Nanobody replacements against a DUF192 protein

The target was a DUF192 domain-containing protein from the DPANN group of archaea, possibly just one domain of it. Its site combined several strands with neighboring loops, offering exposed backbone, hydrophobic patches and scattered charges.

Target sequence: MKKFRKIKVGGEVIEAEVCDTAFKRARGLMFRKNPPPLFFIFKEPTRQPIHSFFCKQFKAIWLSDGKIIDEKIVKPFKISIVSKGKFTELIEIPL

Starting nanobody: DVQLQASGGGSVQAGGSLRLSCVASQNISGFAWMGWYRQVPGSQRERVALIVLRDTHYAGSVEGRFTISRDNAKNSIYLQMNNLKPEDSAVYYCRANPRGDYWGQGTQVTVSS

Backbone model:
């Protein structure tokens, strides 16, 4: 079943589907026509790149302990998008 | 859960304008992701316009012709549609809850040549 969280970002609230399984994290936005915003939580700080294959354009927001450390608009078919630093949370917002 | 009621549709000739309204059942002032979708029979809903973290984003086919806006005091979002074309004919839905089950009833827009 899908879990949703309300996440405060820049003084505003975004409701996002929690990606809490390895499958949901690996799938991300791929092959979804009208996905909701997605929220990823990592057990330890990471620099893992993200990609946009089989995804429509989205905004990526990387957070460290709830603080925004980087934001990028990600166009489709990009192989490796990296954050400025280590992050513990990621929000992917369909555009 | 947020309930949404879209209105303002109708029939217009090509080149005309319409303004769609969507009233929410609760306060939307803190919501960061909302917008308009449309659906032609036999197709899936497609994104038309979004407000995301106070920025606006549009489908390429409507950019420059449509404007999304919000009025937090009225718990409403709007879609101003100018220079309408027959291919804009569709049922228009508003969305402010990502769960998908809360699309509302939609409002029909019909643009004739």
């Amino acid at each position: 079943m899908k879990k949703f969280r309300k996440i405060k970002v820049g003084g505003e609230v975004i409701e996002a589907e929690v990606c809490d399984t390895a499958f949901k994290r690996a799938r991300g936005l791929m092959f979804r026509k009208n996905p909701p915003p997605l929220f990823f939580i990592f057990k330890e700080p990471t620099r893992q790149p993200i990609h946009s294959f089989f995804c429509k354009q989205f905004k990526a927001i990387w957070l460290s302990d709830g603080k925004i450390i980087d934001e990028k608009i990600v166009k489709p078919f990009k192989i490796s998008i990296v954050s400025k630093g280590k992050f513990t949370e990621l929000i992917e917002i369909p555009l | 859960d947020v309930q949404l009621q879209a209105s303002g549709g109708g029939s217009v000739q090509a080149g005309g304008s319409l303004r769609l309204s969507c009233v929410a059942s609760q306060n939307i002032s803190g919501f960061a992701w909302m917008g308009w979708y449309r659906q032609v029979p036999g197709s899936q809903r497609e994104r038309v316009a979004l407000i995301v973290l106070r920025d606006t984003h549009y489908a390429g086919s409507v950019e420059g012709r449509f404007t999304i806006s919000r009025d937090n005091a009225k718990n409403s979002i709007y879609l101003q549609m100018n220079n309408l074309k027959p291919e804009d004919s569709a049922v228009y839905y508003c969305r402010a809850n990502p769960r998908g089950d809360y699309w509302g009833q939609g409002t029909q827009v019909t643009v004739s040549s």

Every structure and binding effect described here was computed, not measured. Numbering is sequential along each chain rather than by an antibody scheme.

At the start, the binder's CDR1 made backbone hydrogen bonds with target V13. Its CDR2 packed on target V9, I93 and L95 and formed salt bridges with E12 and K59, while its CDR3 covered target F4, E15 and P36. Each mutant was built on and compared with the best design so far, called the template.

The first mutant, P to Y at position 98 and D to N at position 101 in CDR3, was predicted to bind much more tightly. Proline had packed on target F4, E15 and P36; tyrosine packed on E15 and hydrogen bonded to it, which proline cannot do. Position 101, previously without a steady contact, gained a backbone hydrogen bond to target N34. The pose shifted, with binder A32 losing its backbone bond to target V13, G30 gaining one to E15, and R47 reaching Q57. Either replacement could have driven the gain, and both entered the template.

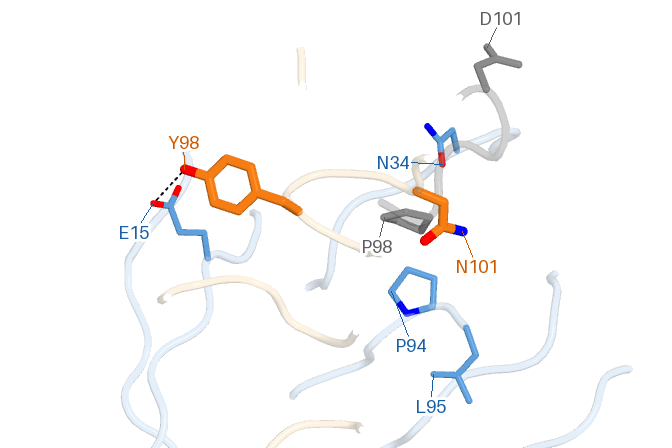
P to Y at position 98 and D to N at position 101 near target E15 and N34, with the old binder overlaid on the new pose (old side chains gray, new orange, target blue). These views use one predicted model apiece and draw its polar contacts as dashes; the text counts only contacts that most of the models share.

Combining L to G at position 50 in CDR2 with Y to P at position 98 gave a large predicted loss. Leucine had only grazed target L95, and glycine made no steady contact. Proline returned to target F4 and P36 without the E15 hydrogen bond, and several other contacts reverted to the starting arrangement, suggesting that tyrosine helped set the newer pose.

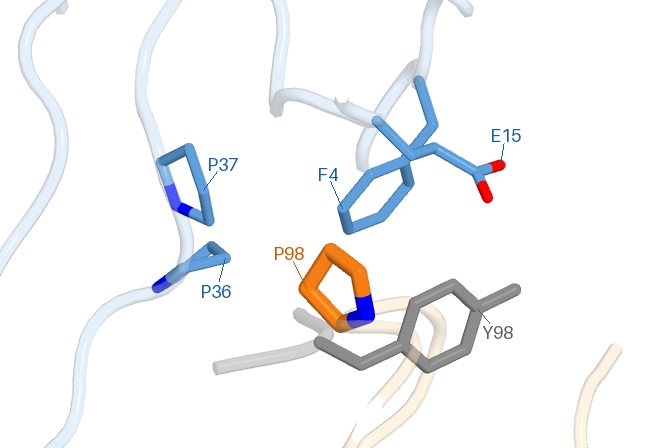
Y to P at position 98, with target F4, E15 and P36.

L to I at position 53 in CDR2, with N to I at position 97 in CDR3, was computed to be strongly unfavorable. Leucine had packed on target V9 and E12, and asparagine on P37. No reliable pose emerged, so any misfit of isoleucine, which branches close to the backbone, remained conjecture.

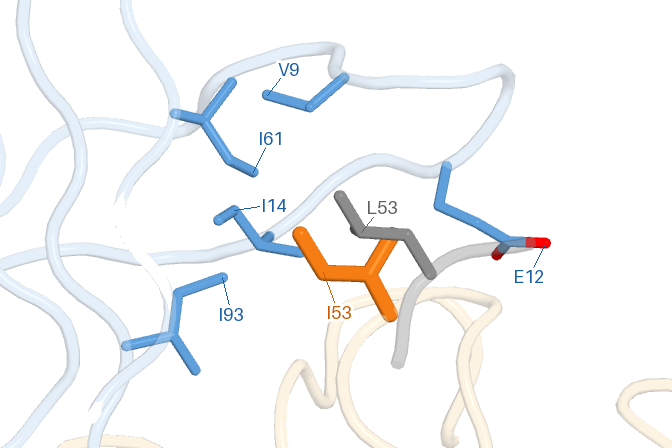
L to I at position 53, with target V9, E12 and I14.

R to S at position 99 in CDR3 and N to T at position 101 were predicted to diminish binding sharply. The complex could not be modelled with confidence. Arginine had packed on target F4 and formed a salt bridge with E15, and serine has neither the reach nor the charge for that. Threonine could in principle have kept the backbone bond to target N34.

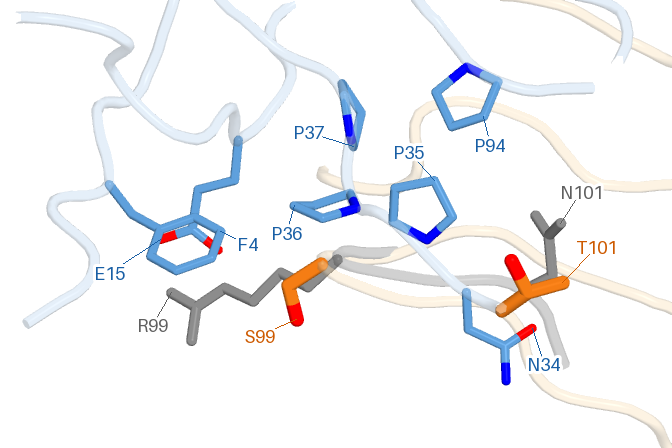
R to S at position 99 and N to T at position 101, with target F4, E15 and N34.

In CDR1, G to R at position 30 plus F to W at position 31 was predicted to be very damaging. Glycine had made backbone hydrogen bonds with target V13 and E15, while phenylalanine brushed V13 and I14. Enlarging both may have crowded the target strand, but no dependable pose was available to show it.

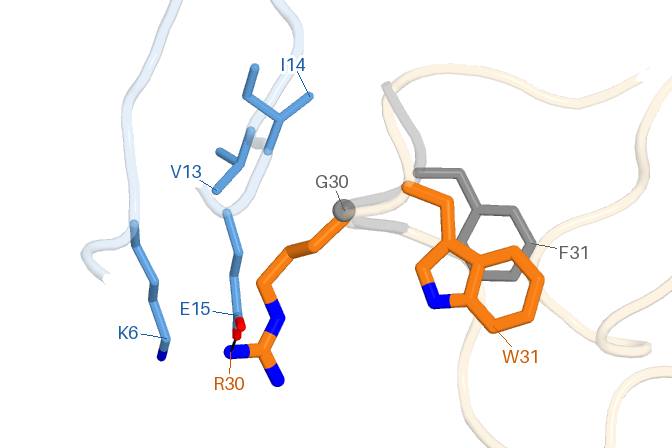
G to R at position 30 and F to W at position 31, with target V13, I14 and E15.

A large predicted loss followed H to Y at position 57 in CDR2 with R to S at position 99. Histidine had packed on target I73, and the mutant's placement was uncertain. The recurrence of S99 pointed toward the missing salt bridge with target E15, without clearing tyrosine.

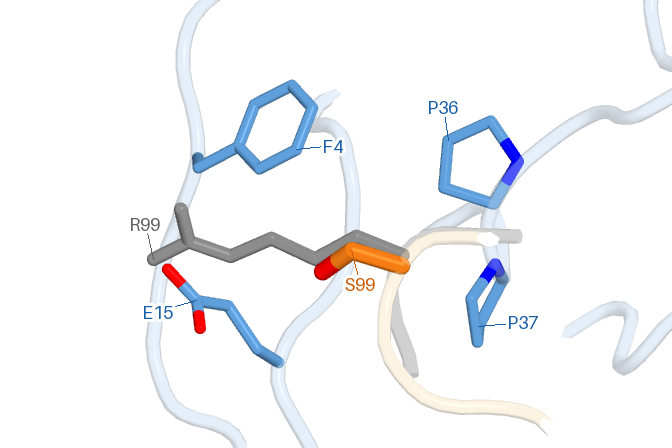
R to S at position 99, with target F4 and E15.

The mutant with G to A at position 30 and R to N at position 54 in CDR2 was predicted to bind far more weakly. Alanine merely skimmed target V13, I14 and E15, without glycine's backbone bonds. Asparagine packed on target E12, whereas arginine had lightly touched G10. Losing those bonds, or a positive charge near E12, could have been responsible.

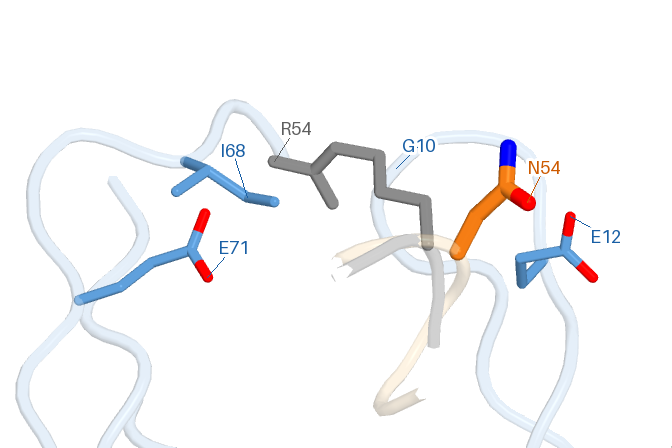
R to N at position 54, with target G10 and E12.

S to Y at position 29 in CDR1 and D to N at position 55 in CDR2 were predicted to be tolerated, with essentially no change. Tyrosine packed on target K6 and V13, where serine had no steady contact. Asparagine gave up the salt bridge with target K59 but replaced a like-charge encounter with E71 by a hydrogen bond. These effects may have cancelled, and the template stayed.

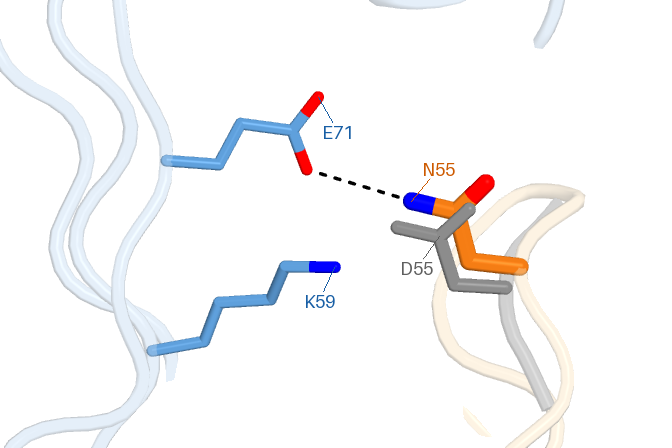
D to N at position 55, with target K59 and E71.

L to K at position 50, together with G to N at position 100 in CDR3, was computed to be unfavorable. Lysine grazed target L95 as leucine had, and asparagine brushed only N34, where glycine had also skimmed P35 and P36. Despite new contacts nearby, the hydrogen bonds from binder R47 to target Q57 and binder N101 to target N34 disappeared, perhaps explaining the loss.

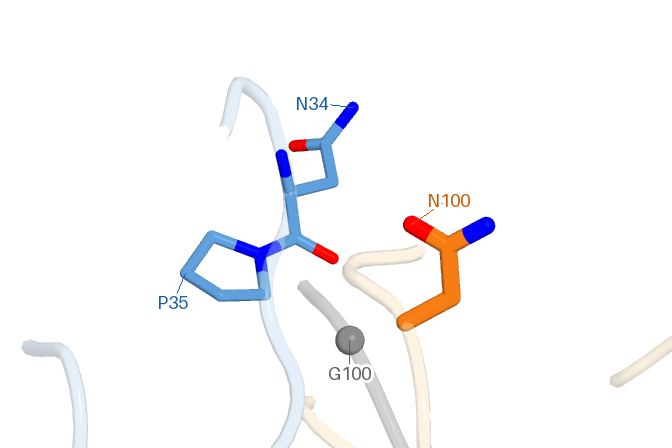
G to N at position 100, with target N34 and P35.

L to I at position 50 with Y to T at position 98 was predicted to diminish binding greatly. The light touch on target L95 was unchanged, but threonine scarcely reached E15, and binder G30 lost its backbone bond to target V13. The shorter side chain at 98 seemed the likelier cause.

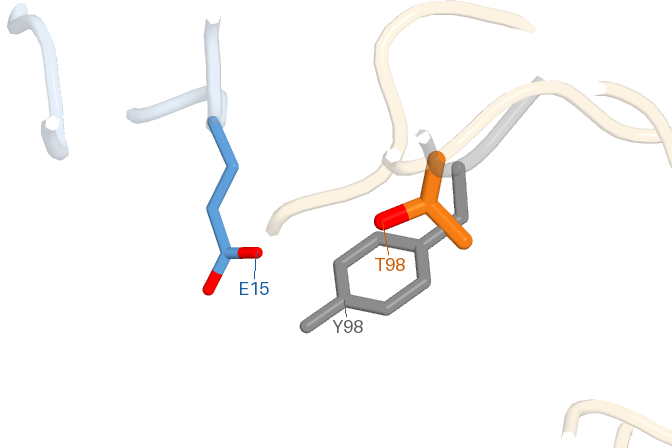
Y to T at position 98, with target E15.

Pairing S to A at position 29 with G to L at position 100 produced a large predicted loss. Alanine brushed target E12 and V13, and leucine added packing on N34, but binder G30 lost its backbone bonds to target V13 and E15. New packing apparently did not compensate.

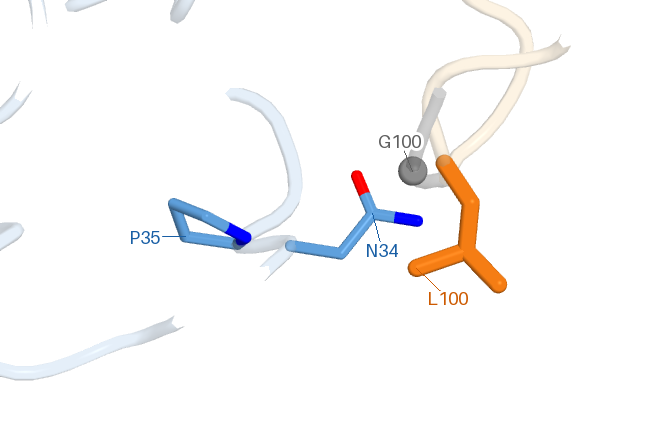
G to L at position 100, with target N34 and P35.

F to G at position 31 and Y to F at position 98 were computed to be highly unfavorable. No trustworthy pose resulted. Phenylalanine lacks the hydroxyl to hydrogen bond with target E15, and removing the ring at 31, though it barely met the target, may have loosened CDR1.

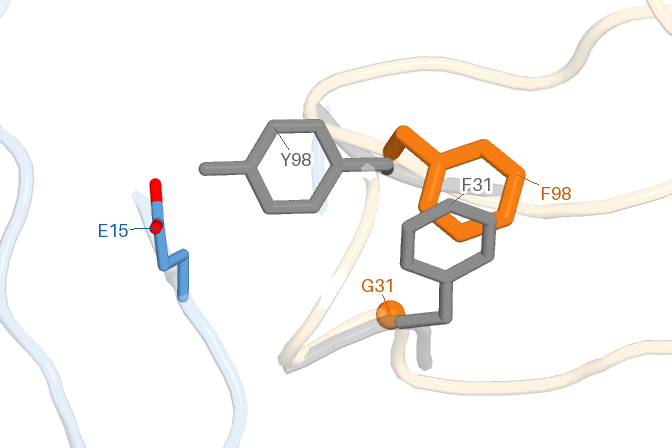
F to G at position 31 and Y to F at position 98, with target E15.

With N to I at position 97 and Y to H at position 98, the binder was predicted to bind much more weakly. These positions had contacted target P37 and E15, and the mutant had no convincing placement. Histidine can hydrogen bond but is shorter than tyrosine; isoleucine was equally suspect.

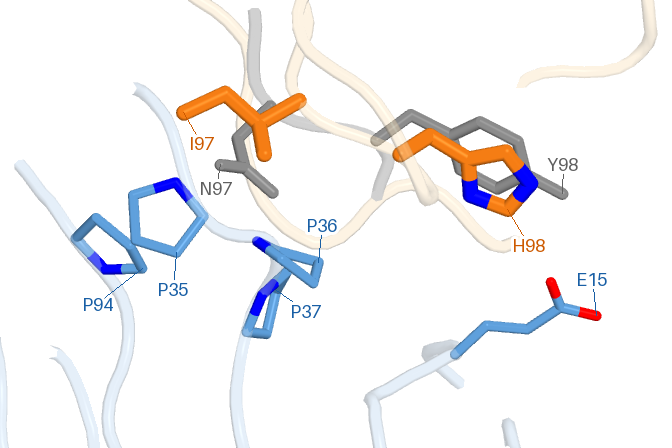
N to I at position 97 and Y to H at position 98, with target E15 and P37.

R to V at position 54 with Y to F at position 98 was predicted to be damaging. Valine packed on target E12 in place of arginine's slight contact with G10. Phenylalanine still packed on target E15 but made no hydrogen bond, consistent with a role for the hydroxyl, although the lost charge at 54 could also have mattered.

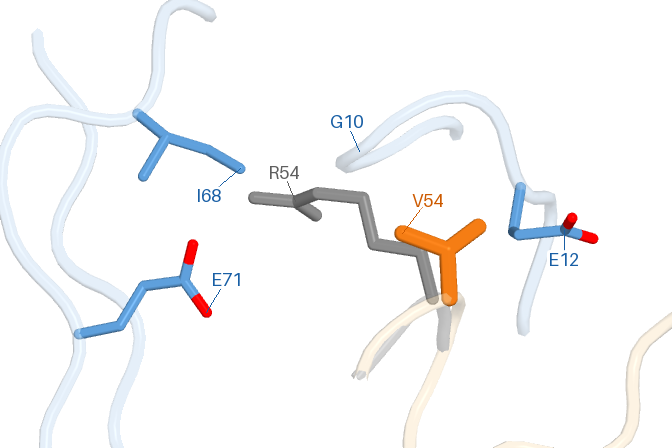
R to V at position 54, with target G10 and E12.

N to L at position 97 and R to E at position 99 brought a steep predicted loss. The pose was unresolved, leaving leucine's fit against target P37 unknown. Glutamate put a negative charge where arginine had paired with target E15, making repulsion a plausible explanation.

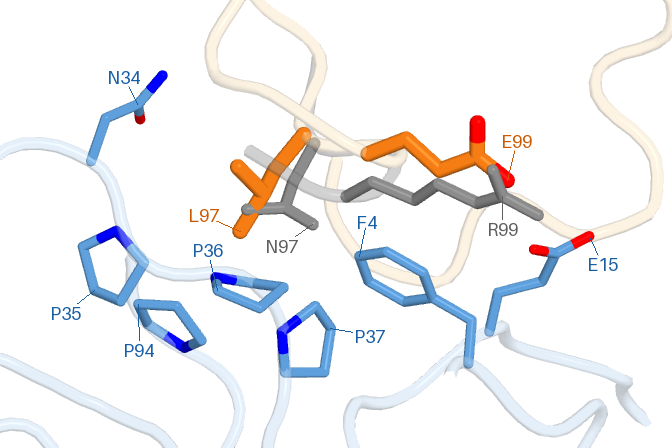
R to E at position 99 and N to L at position 97, overlaid on the template's pose, with target F4, E15 and P37.

S to Y at position 29 with G to T at position 30 was predicted to boost binding. Tyrosine only brushed target V13. Threonine traded glycine's backbone bonds for packing on target V13, I14 and E15 and a hydrogen bond to E15. Those backbone bonds were thus replaceable, perhaps because threonine supplied the packing that alanine had not, though its effect was not isolated. Both replacements joined the template.

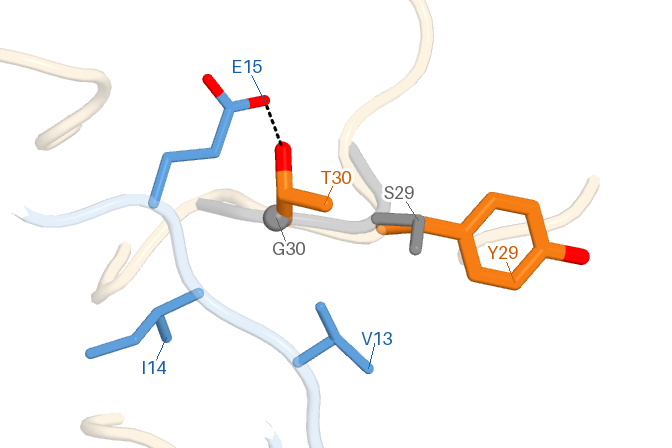
G to T at position 30 and S to Y at position 29, with target V13, I14 and E15.

D to S at position 55, N to L at position 97 and N to L at position 101 were together predicted to be advantageous. Serine lost the salt bridge with target K59 but also the repulsion from E71. L97 extended its packing from target P37 to P94, both nonpolar rings suited to leucine, which suggested that E99 had been the earlier problem. L101 kept the backbone bond to target N34, while binder T30 lost its hydrogen bond to E15. All three were kept, with no way to divide the credit.

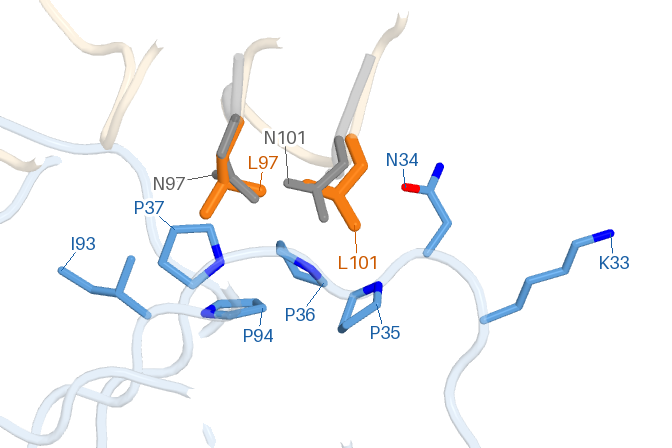
N to L at positions 97 and 101, with target N34, P37 and P94.

That mutant was the best overall, with a confidently modelled interface and far tighter predicted binding than the start.

Final nanobody: DVQLQASGGGSVQAGGSLRLSCVASQNIYTFAWMGWYRQVPGSQRERVALIVLRSTHYAGSVEGRFTISRDNAKNSIYLQMNNLKPEDSAVYYCRALYRGLYWGQGTQVTVSS

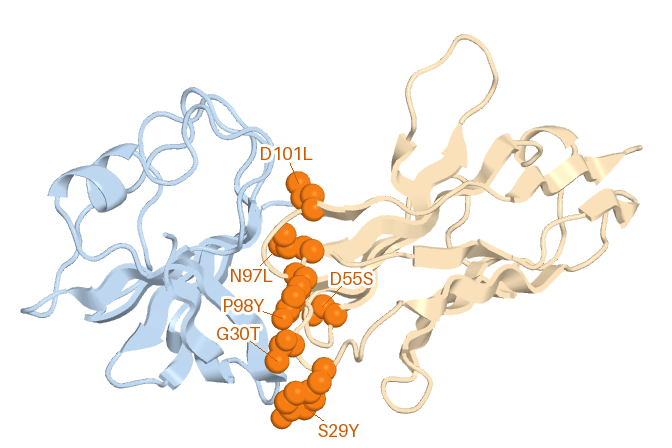
The final complex, with the target pale blue, the binder pale orange and side chains changed from the start as orange spheres.

The predictions favored tyrosine at binder position 98 against target E15, although only its packing persisted at the end, and arginine at 99 to cover target F4 and pair with E15. They favored leucine at 97 on the target prolines, and a backbone bond from 101 to target N34, which asparagine and leucine both allowed. In CDR1, they favored a small polar threonine at 30 against target V13 and I14, with tyrosine beside it at 29.

The supporting contacts came from binder W33 and V52 around target P94 and L95, R47 at Q57, L53 at V9, and R54, which ended in a salt bridge with E12. Position 55, between opposite target charges, did not appear to need an acid. The predictions argued against removing either arginine at 54 or 99, replacing Y98 or F31, changing L50, enlarging G100, or placing isoleucine at 97, though each warning came from mutants carrying another replacement as well.